# Side-chain swaps in a minibinder against ribosomal protein bL25

The target was the bacterial large ribosomal subunit protein bL25.

Target sequence: MQLTLKTEKREITGKKVQKLRDEGKIPAVMYGQETEPVNLTVEYIPFEKIYEKAGESTLVHLKINSDEEIPVLISQIARNHVSDKIDHIDFYKIKYGQKLTARVELKFIGEPKAVKELGGILVTKMNEIEIECLPKDLISEIKVDLTKLQAFDDIIHSKDLNVPETIKIMASEDEVVASIAQPRLAEEKPTEEAEETAEGEEKKEEGKEEGKPEEKKEEGRPEEKK

Starting binder sequence: GIRRTRRQIRQTRRDLREVRDYINFIKENIRESKEQIAISGGGRRQMQEPRLKHSQYELRVLRKEYRDLQAELARLKRRLRRLLQ

Predicted complex (target, then binder):
């Protein structure tokens, strides 16, 4: 089934693009090898539905100004980190005969015996993986058979994934996809309690100014014991 | 008048911040594309090269827009000074 998305060329650039977003539209660009980029506009709701089906691994056919359909891959989307709405879309124009990369979802199937029979814990280290292939060889998902995980400490590596020879997995061969961990015996602190407690209450307030929430830094470990 | 000019100044300052934020976003896209091109070959390189070219073009456009807004802000501030005399 072919996924088709209506688009229109746009001349609006820069700051004026925010007006498109207010009207329920998303600015986009289509680019490719040896072609000039084309600025596009797409409707938000239709794009969201297409993206649910296609992800970044299924071809979409763009109808530009109701003209010819052009096959593309959704290469990247940018989201507003506050509203989580889609702010911008990159489409990569497909050129047959050239390899491309795509992120493909991993679909875990089956129940591992180590979980069912031994009480182990399934740990999945990734939900998608990057592949390299020709456009004709694109796949929408890679099925990972969990029934092969029969004992504690069994591991499925990226090299163990079953893909056609025409597809290259871009992760290292030793990258962990899924594994089985042993449950630890839970050792709860006696409650405590208490207390207590309870309760409390108060707080002091430090000075704070009308800040600009534009910085993000990761912080160190919360662990501090000998 | 004075109220109108002050309102225009506030709007232009908002526009400057929005364009600055988008410039920073595009700079990050450029950095990411350069990184991917440096460590990759084949399909990844082929996809990232046109993305980089477009991002660099877009940065030039946004920088021009930023300069134009700075000039507009300066014009509005001069007008406000004249009105307050």
């Amino acid at each position: 089934m072919q996924l088709t998305l209506k688009t229109e060329k746009r001349e609006i650039t820069g700051k004026k693009v925010q007006k498109l977003r207010d009207e329920g539209k998303i600015p986009a660009v289509m680019y490719g090898q040896e072609t000039e980029p084309v600025n596009l506009t797409v409707e938000y709701i239709p794009f969201e539905k297409i993206y649910e089906k296609a992800g970044e691994s299924t071809l979409v056919h763009l109808k530009i100004n109701s003209d010819e359909e052009i096959p593309v891959l959704i290469s990247q989307i940018a989201r507003n980190h506050v509203s989580d709405k889609i702010d911008h879309i990159d489409f990569y124009k497909i050129k047959y005969g050239q390899k491309l990369t795509a992120r493909v979802e991993l679909k875990f199937i089956g129940e591992p015996k180590a979980v069912k029979e031994l009480g182990g814990i399934l740990v999945t280290k990734m939900n998608e993986i990057e592949i390299e292939c020709l456009p004709k060889d694109l796949i929408s998902e890679i099925k990972v058979d969990l029934t092969k995980l029969q004992a504690f400490d069994d591991i499925i590596h990226s090299k163990d994934l079953n893909v056609p020879e025409t597809i290259k997995i871009m992760a290292s061969e030793d990258e962990v996809v899924a594994s089985i961990a042993q449950p630890r015996l839970a050792e709860e602190k006696p409650t405590e309690e208490a207390e207590e407690t309870a309760e409390g209450e108060e707080k002091k307030e430090e000075g704070k100014e009308e800040g600009k929430p534009e910085e993000k830094k990761e912080e160190g470990r919360p662990e501090e014991k000998k | 008048g004075i109220r109108r000019t002050r309102r225009q100044i506030r709007q232009t300052r908002r526009d400057l911040r929005e364009v600055r934020d988008y410039i920073n976003f595009i700079k990050e896209n450029i950095r990411e594309s350069k990184e991917q091109i440096a460590i990759s070959g084949g399909g990844r390189r082929q996809m990232q090269e046109p993305r980089l070219k477009h991002s660099q073009y877009e940065l030039r456009v946004l920088r021009k827009e930023y300069r134009d807004l700075q000039a507009e802000l300066a014009r509005l501030k001069r007008r406000l000074r004249r009105l307050l005399q």

All structures and outcomes here were predicted by computation, not measured.

## G43I, P50D and L84E

G43I, P50D and L84E, all in the binder's second helix, made no real change to predicted binding. Unlike the start, this mutant settled into a defined pose. I43 lay against target K99, L100 and T101, while D50 touched target G32 and hydrogen-bonded to Y92. E84 had no lasting partner. The contacts brought no advantage, so the start remained the working design.

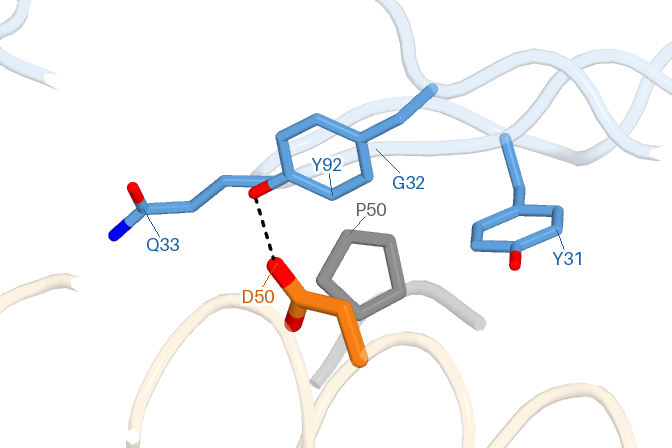
P50D beside target Y31, G32, Q33 and Y92, with the old side chain gray, the new one orange and target residues blue. Each close-up shows one of several predicted models, with close polar atoms joined by dashes; the text follows the consensus of the predictions, so the two can differ.

## Q46E and E65D

As for Q46E and E65D, the binder ended up with about the same predicted binding. One swap added a negative charge to helix 2 and the other shortened an acidic side chain. Neither mutant nor parent could be placed reliably on the target.

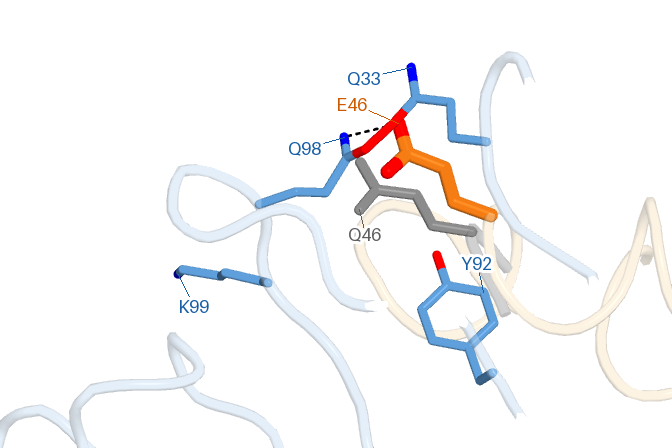
Q46E near target Q33, Y92, Q98 and K99.

## R44Q, R51H and E65H

With R44Q, R51H and E65H, the binder was expected to bind less avidly. Helix 2 gave up two arginines and a glutamate for largely neutral side chains. There was no trustworthy pose to explain the loss, and no single swap could be blamed.

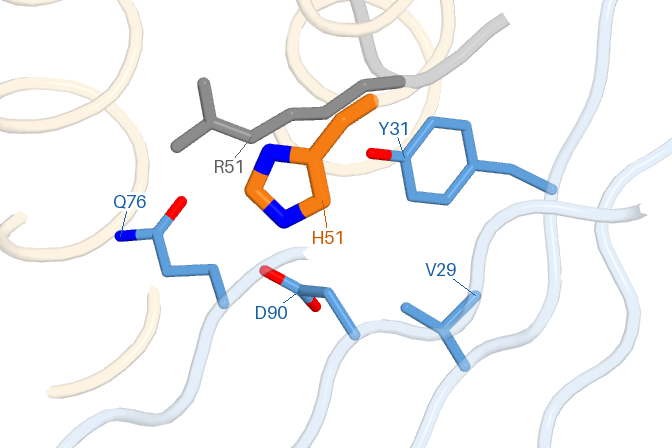
R51H near target V29, Y31, Q76 and D90.

## R51E and E65D

Versus the working design, the mutant with R51E and E65D was probably the weaker binder, as modelled. Its placement was again uncertain, though reversing the charge at 51 was chemically a much bigger step than trimming the acid at 65.

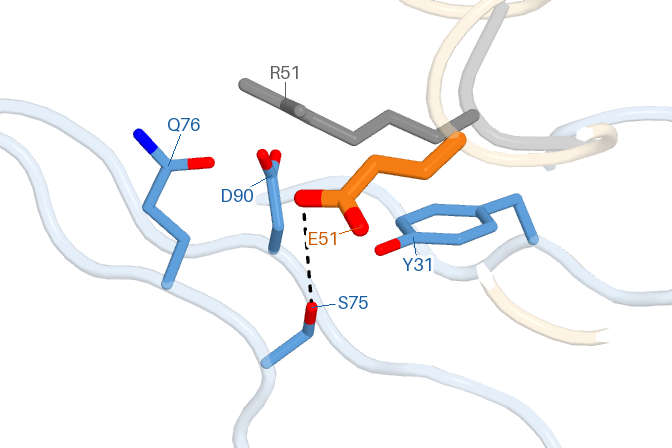
R51E near target Y31, S75, Q76 and D90.

## E65D

E65D alone left predicted binding about where it was and was not kept. A pose did emerge, with D65 resting on target K15 and hydrogen-bonding to its backbone. Because this swap was harmless by itself, R51E became the likely cause of the previous loss.

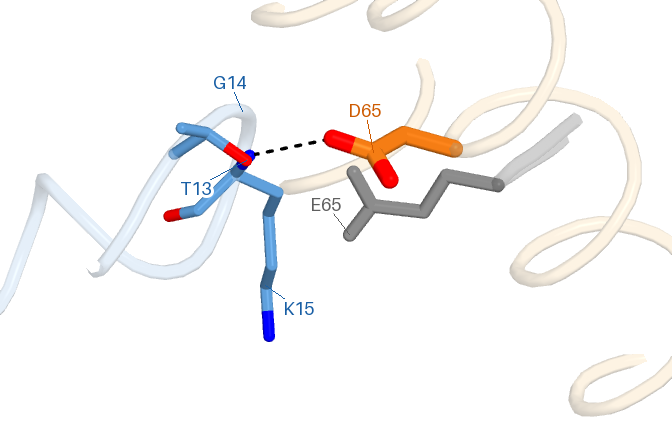
E65D beside target T13, G14 and K15.

## G41K and Q46F

As for G41K and Q46F, the modelled binder ended up binding about as well as before. A lysine replaced a flexible glycine in the loop between the helices, and an aromatic ring replaced an amide early in helix 2. The pose stayed unresolved, leaving no contacts to interpret.

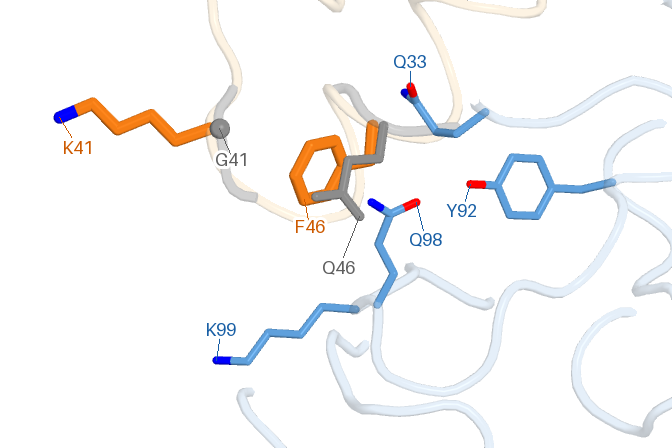
Q46F and G41K with target Q33, Y92, Q98 and K99.

## R3E, G43A and E65L

With R3E, G43A and E65L, the binder was predicted to bind far more avidly, and this mutant became the working design. In its well-defined pose, A43 nestled against target K99, L100 and E132, and its backbone hydrogen-bonded to E132. L65 only grazed target T13 and G14, and E3, in helix 1, made no persistent contact.

Alanine favors a helix more than glycine does, so it may have steadied the start of helix 2 while adding a small packing surface. Still, the three swaps came together, and this mutant could not separate their effects.

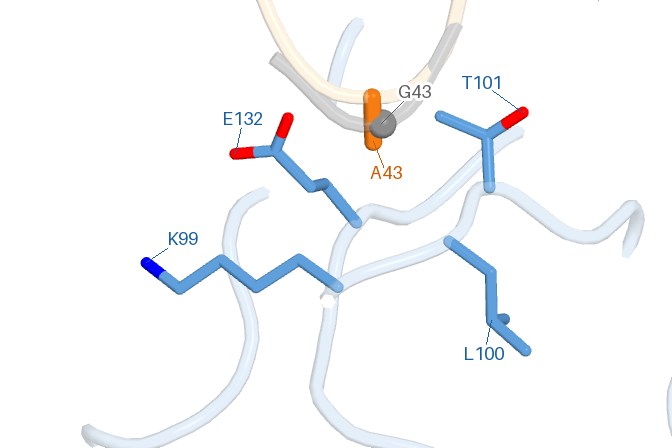
G43A beside target K99, L100, T101 and E132.

## R14H and R51L

Against the new working design, the mutant with R14H and R51L was predicted to be much the weaker binder. Position 14, in helix 1, engaged nothing steadily in either form. R51, however, had lain against target Y31, hydrogen-bonded to Q76 and formed a salt bridge with D90. Leucine touched Y31 and D90 but could make neither polar bond, which plausibly explained the loss.

Elsewhere, binder E18 lost its hydrogen bond to the target K16 backbone and binder V19 left target K15, although binder R44 gained packing against target T101 and E130.

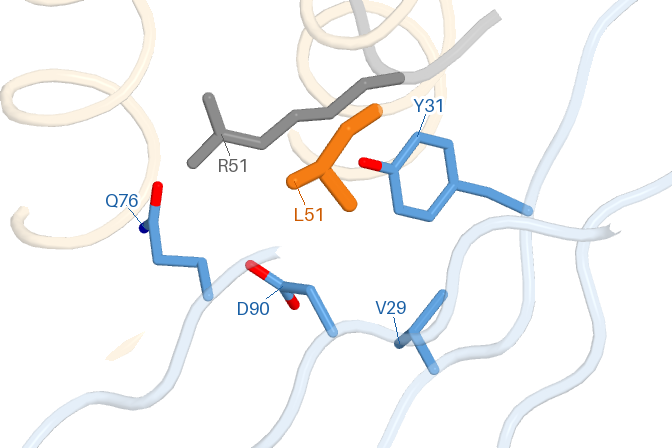
R51L among target V29, Y31, Q76 and D90.

## R20E, R44Y and L65E

R20E, R44Y and L65E gave a far worse predicted binder, with no dependable pose. In the working design, R20 in helix 1 had no stable partner and L65 merely brushed the target, but R44 formed a salt bridge with target E130. Tyrosine could not supply that charge, which was one possible explanation among three simultaneous changes.

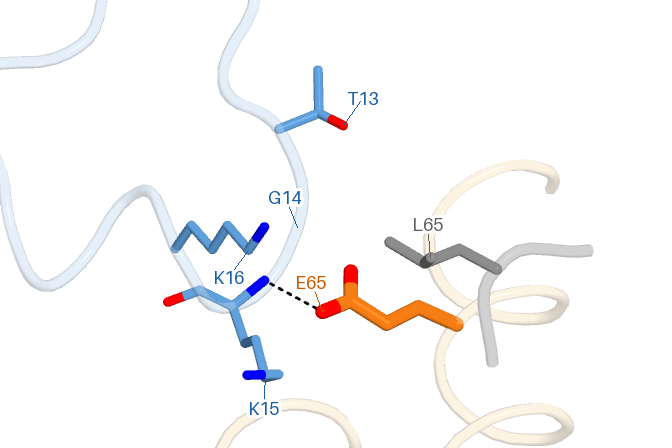
L65E near target T13, G14, K15 and K16.

## E18Q and Y22L

As for E18Q and Y22L, both in helix 1, predicted binding ended up far worse. E18 had hydrogen-bonded to the backbone of target K16 and V17, while Y22 had hydrogen-bonded to target R10 and leaned on T13 and G14. The mutant could no longer be placed with confidence. Losing the carboxylate, the phenol ring or both may have loosened the hold on this stretch of the target.

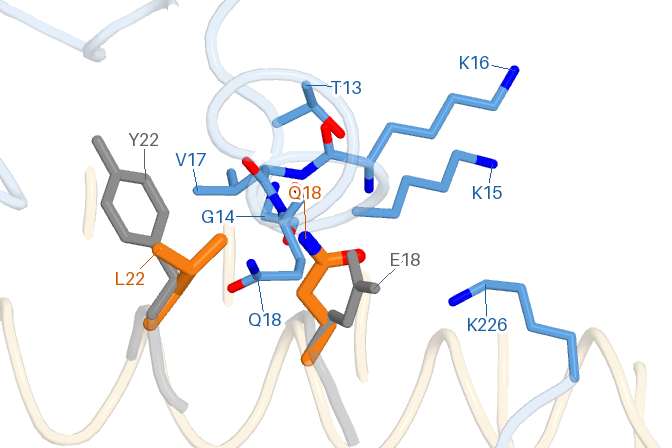
E18Q and Y22L near target T13 through Q18, with the mutant laid onto the earlier design's pose.

## E18Y

With E18Y alone, the binder was expected to bind far less avidly. The tyrosine rested against target Q18, but the bonds to the K16 and V17 backbone were gone, as was the bond from binder Y22 to target R10. A carboxylate suits the exposed backbone NH groups at the start of a helix, and aromatic packing was apparently no substitute.

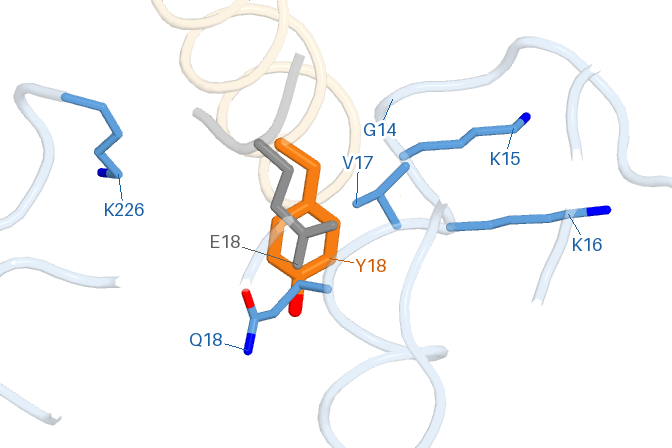
E18Y beside target G14, K15, K16, V17 and Q18.

## A43G

Versus the working design, the A43G reversion was probably the weaker binder, by the prediction. Glycine kept the backbone hydrogen bond to target E132 but lost the packing against K99, L100 and E132. This isolated a contribution from alanine's methyl group, though the drop was smaller than the earlier gain from three swaps. A43 stayed.

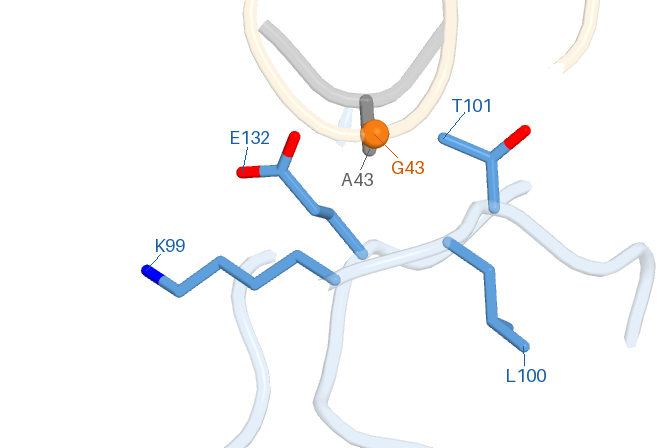
A43G beside target K99, L100, T101 and E132.

## N29R

N29R gave a better predicted binder and was carried forward. The asparagine, in helix 1, had made no consistent contact, whereas the longer, positive arginine formed a salt bridge with target D90. That aspartate already paired with binder R51, so the gain probably came from engaging it from both helices.

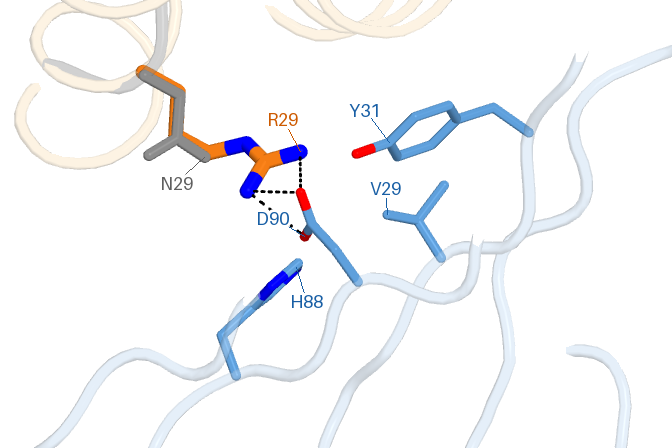
N29R near target V29, Y31, H88 and D90.

## E49K and L65E

As for E49K and L65E, the binder ended up with better predicted binding, and both swaps entered the working design. Position 49, in helix 2, had no regular partner before or after. Where L65 had skimmed target T13, the restored glutamate hydrogen-bonded to T13 and the G14 backbone and lay against T13 and K15. Binder L69 also met target K15, while binder Y22 lost its bond to target R10.

Glutamate seemed to suit this polar loop, although a charge effect from K49 could not be excluded. In hindsight, the earlier large gain with E65L and large loss with L65E probably owed more to their companion swaps.

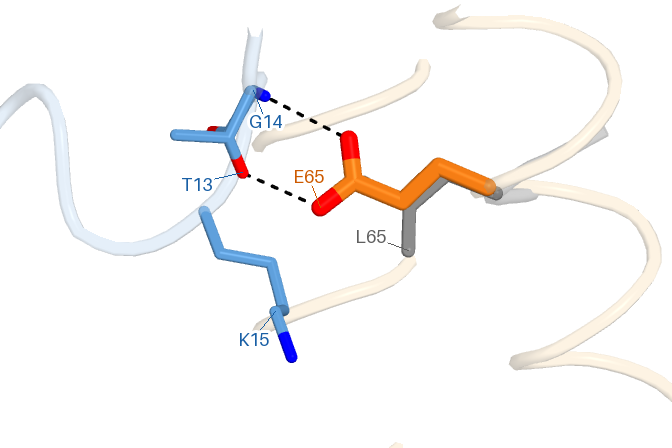
L65E beside target T13, G14 and K15.

## R29L, R44V and R51Y

With R29L, R44V and R51Y, the binder was predicted to bind far less avidly. The salt bridges from R29 and R51 to target D90, and from R44 to target E130, all disappeared. L29 scarcely reached target A78, V44 held nothing steadily, and Y51 lay against target Q76 and D90 without arginine's polar bonds.

Binder Y22 and F25 gained packing with target V17 and D87, respectively, but binder E18 lost its bond to V17 and A43 left target K99 and L100. Lost charge pairing was the likely cause, with each swap's share unknown.

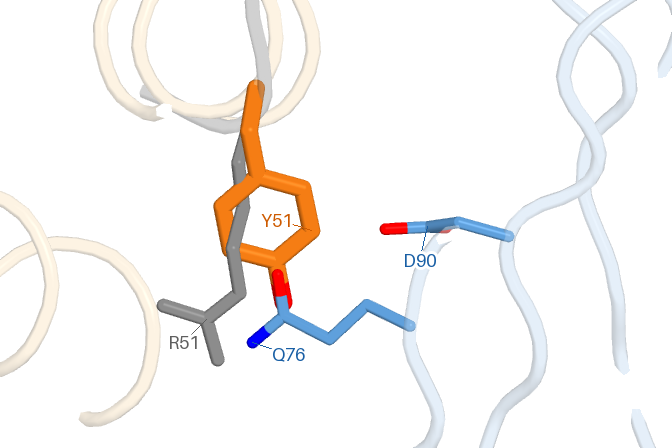
R51Y beside target Q76 and D90, with the old binder laid onto the new pose.

## The final design: R3E, N29R, G43A and E49K

The best design overall came from the mutant with E49K and L65E. It differed from the start by R3E, N29R, G43A and E49K, with position 65 back at glutamate. Its predicted binding was far better than the start's, and its interface was confidently modelled.

Final binder sequence: GIERTRRQIRQTRRDLREVRDYINFIKERIRESKEQIAISGGARRQMQKPRLKHSQYELRVLRKEYRDLQAELARLKRRLRRLLQ

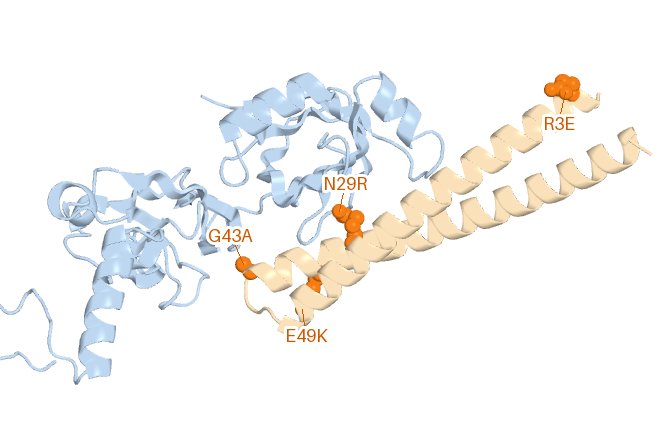
The whole final complex, with the target pale blue, the binder pale orange and side chains that differ from the start as orange spheres.

The predictions favored long, positive side chains facing the target's acids: binder R29 and R51 at D90 and, less certainly, R44 at E130. Along target T13 to V17, they favored carboxylates that could bond to backbone, clearly at binder position 18 and probably at 65. At binder position 43, alanine was preferred to glycine against target K99, L100 and E132.

Nonpolar and aromatic side chains filled out the modelled interface, though none was tested alone. Binder V19 and Y22 met target G14, F25 met A78 and H88, M47 met Y92, L100 and T101, and Y57, V61 and L62 surrounded target I12.

The changes to avoid, by these predictions, were tyrosine at 18, glycine at 43 and, on the evidence of combined swaps only, removal of the arginines at 44 and 51 or E18Q together with Y22L.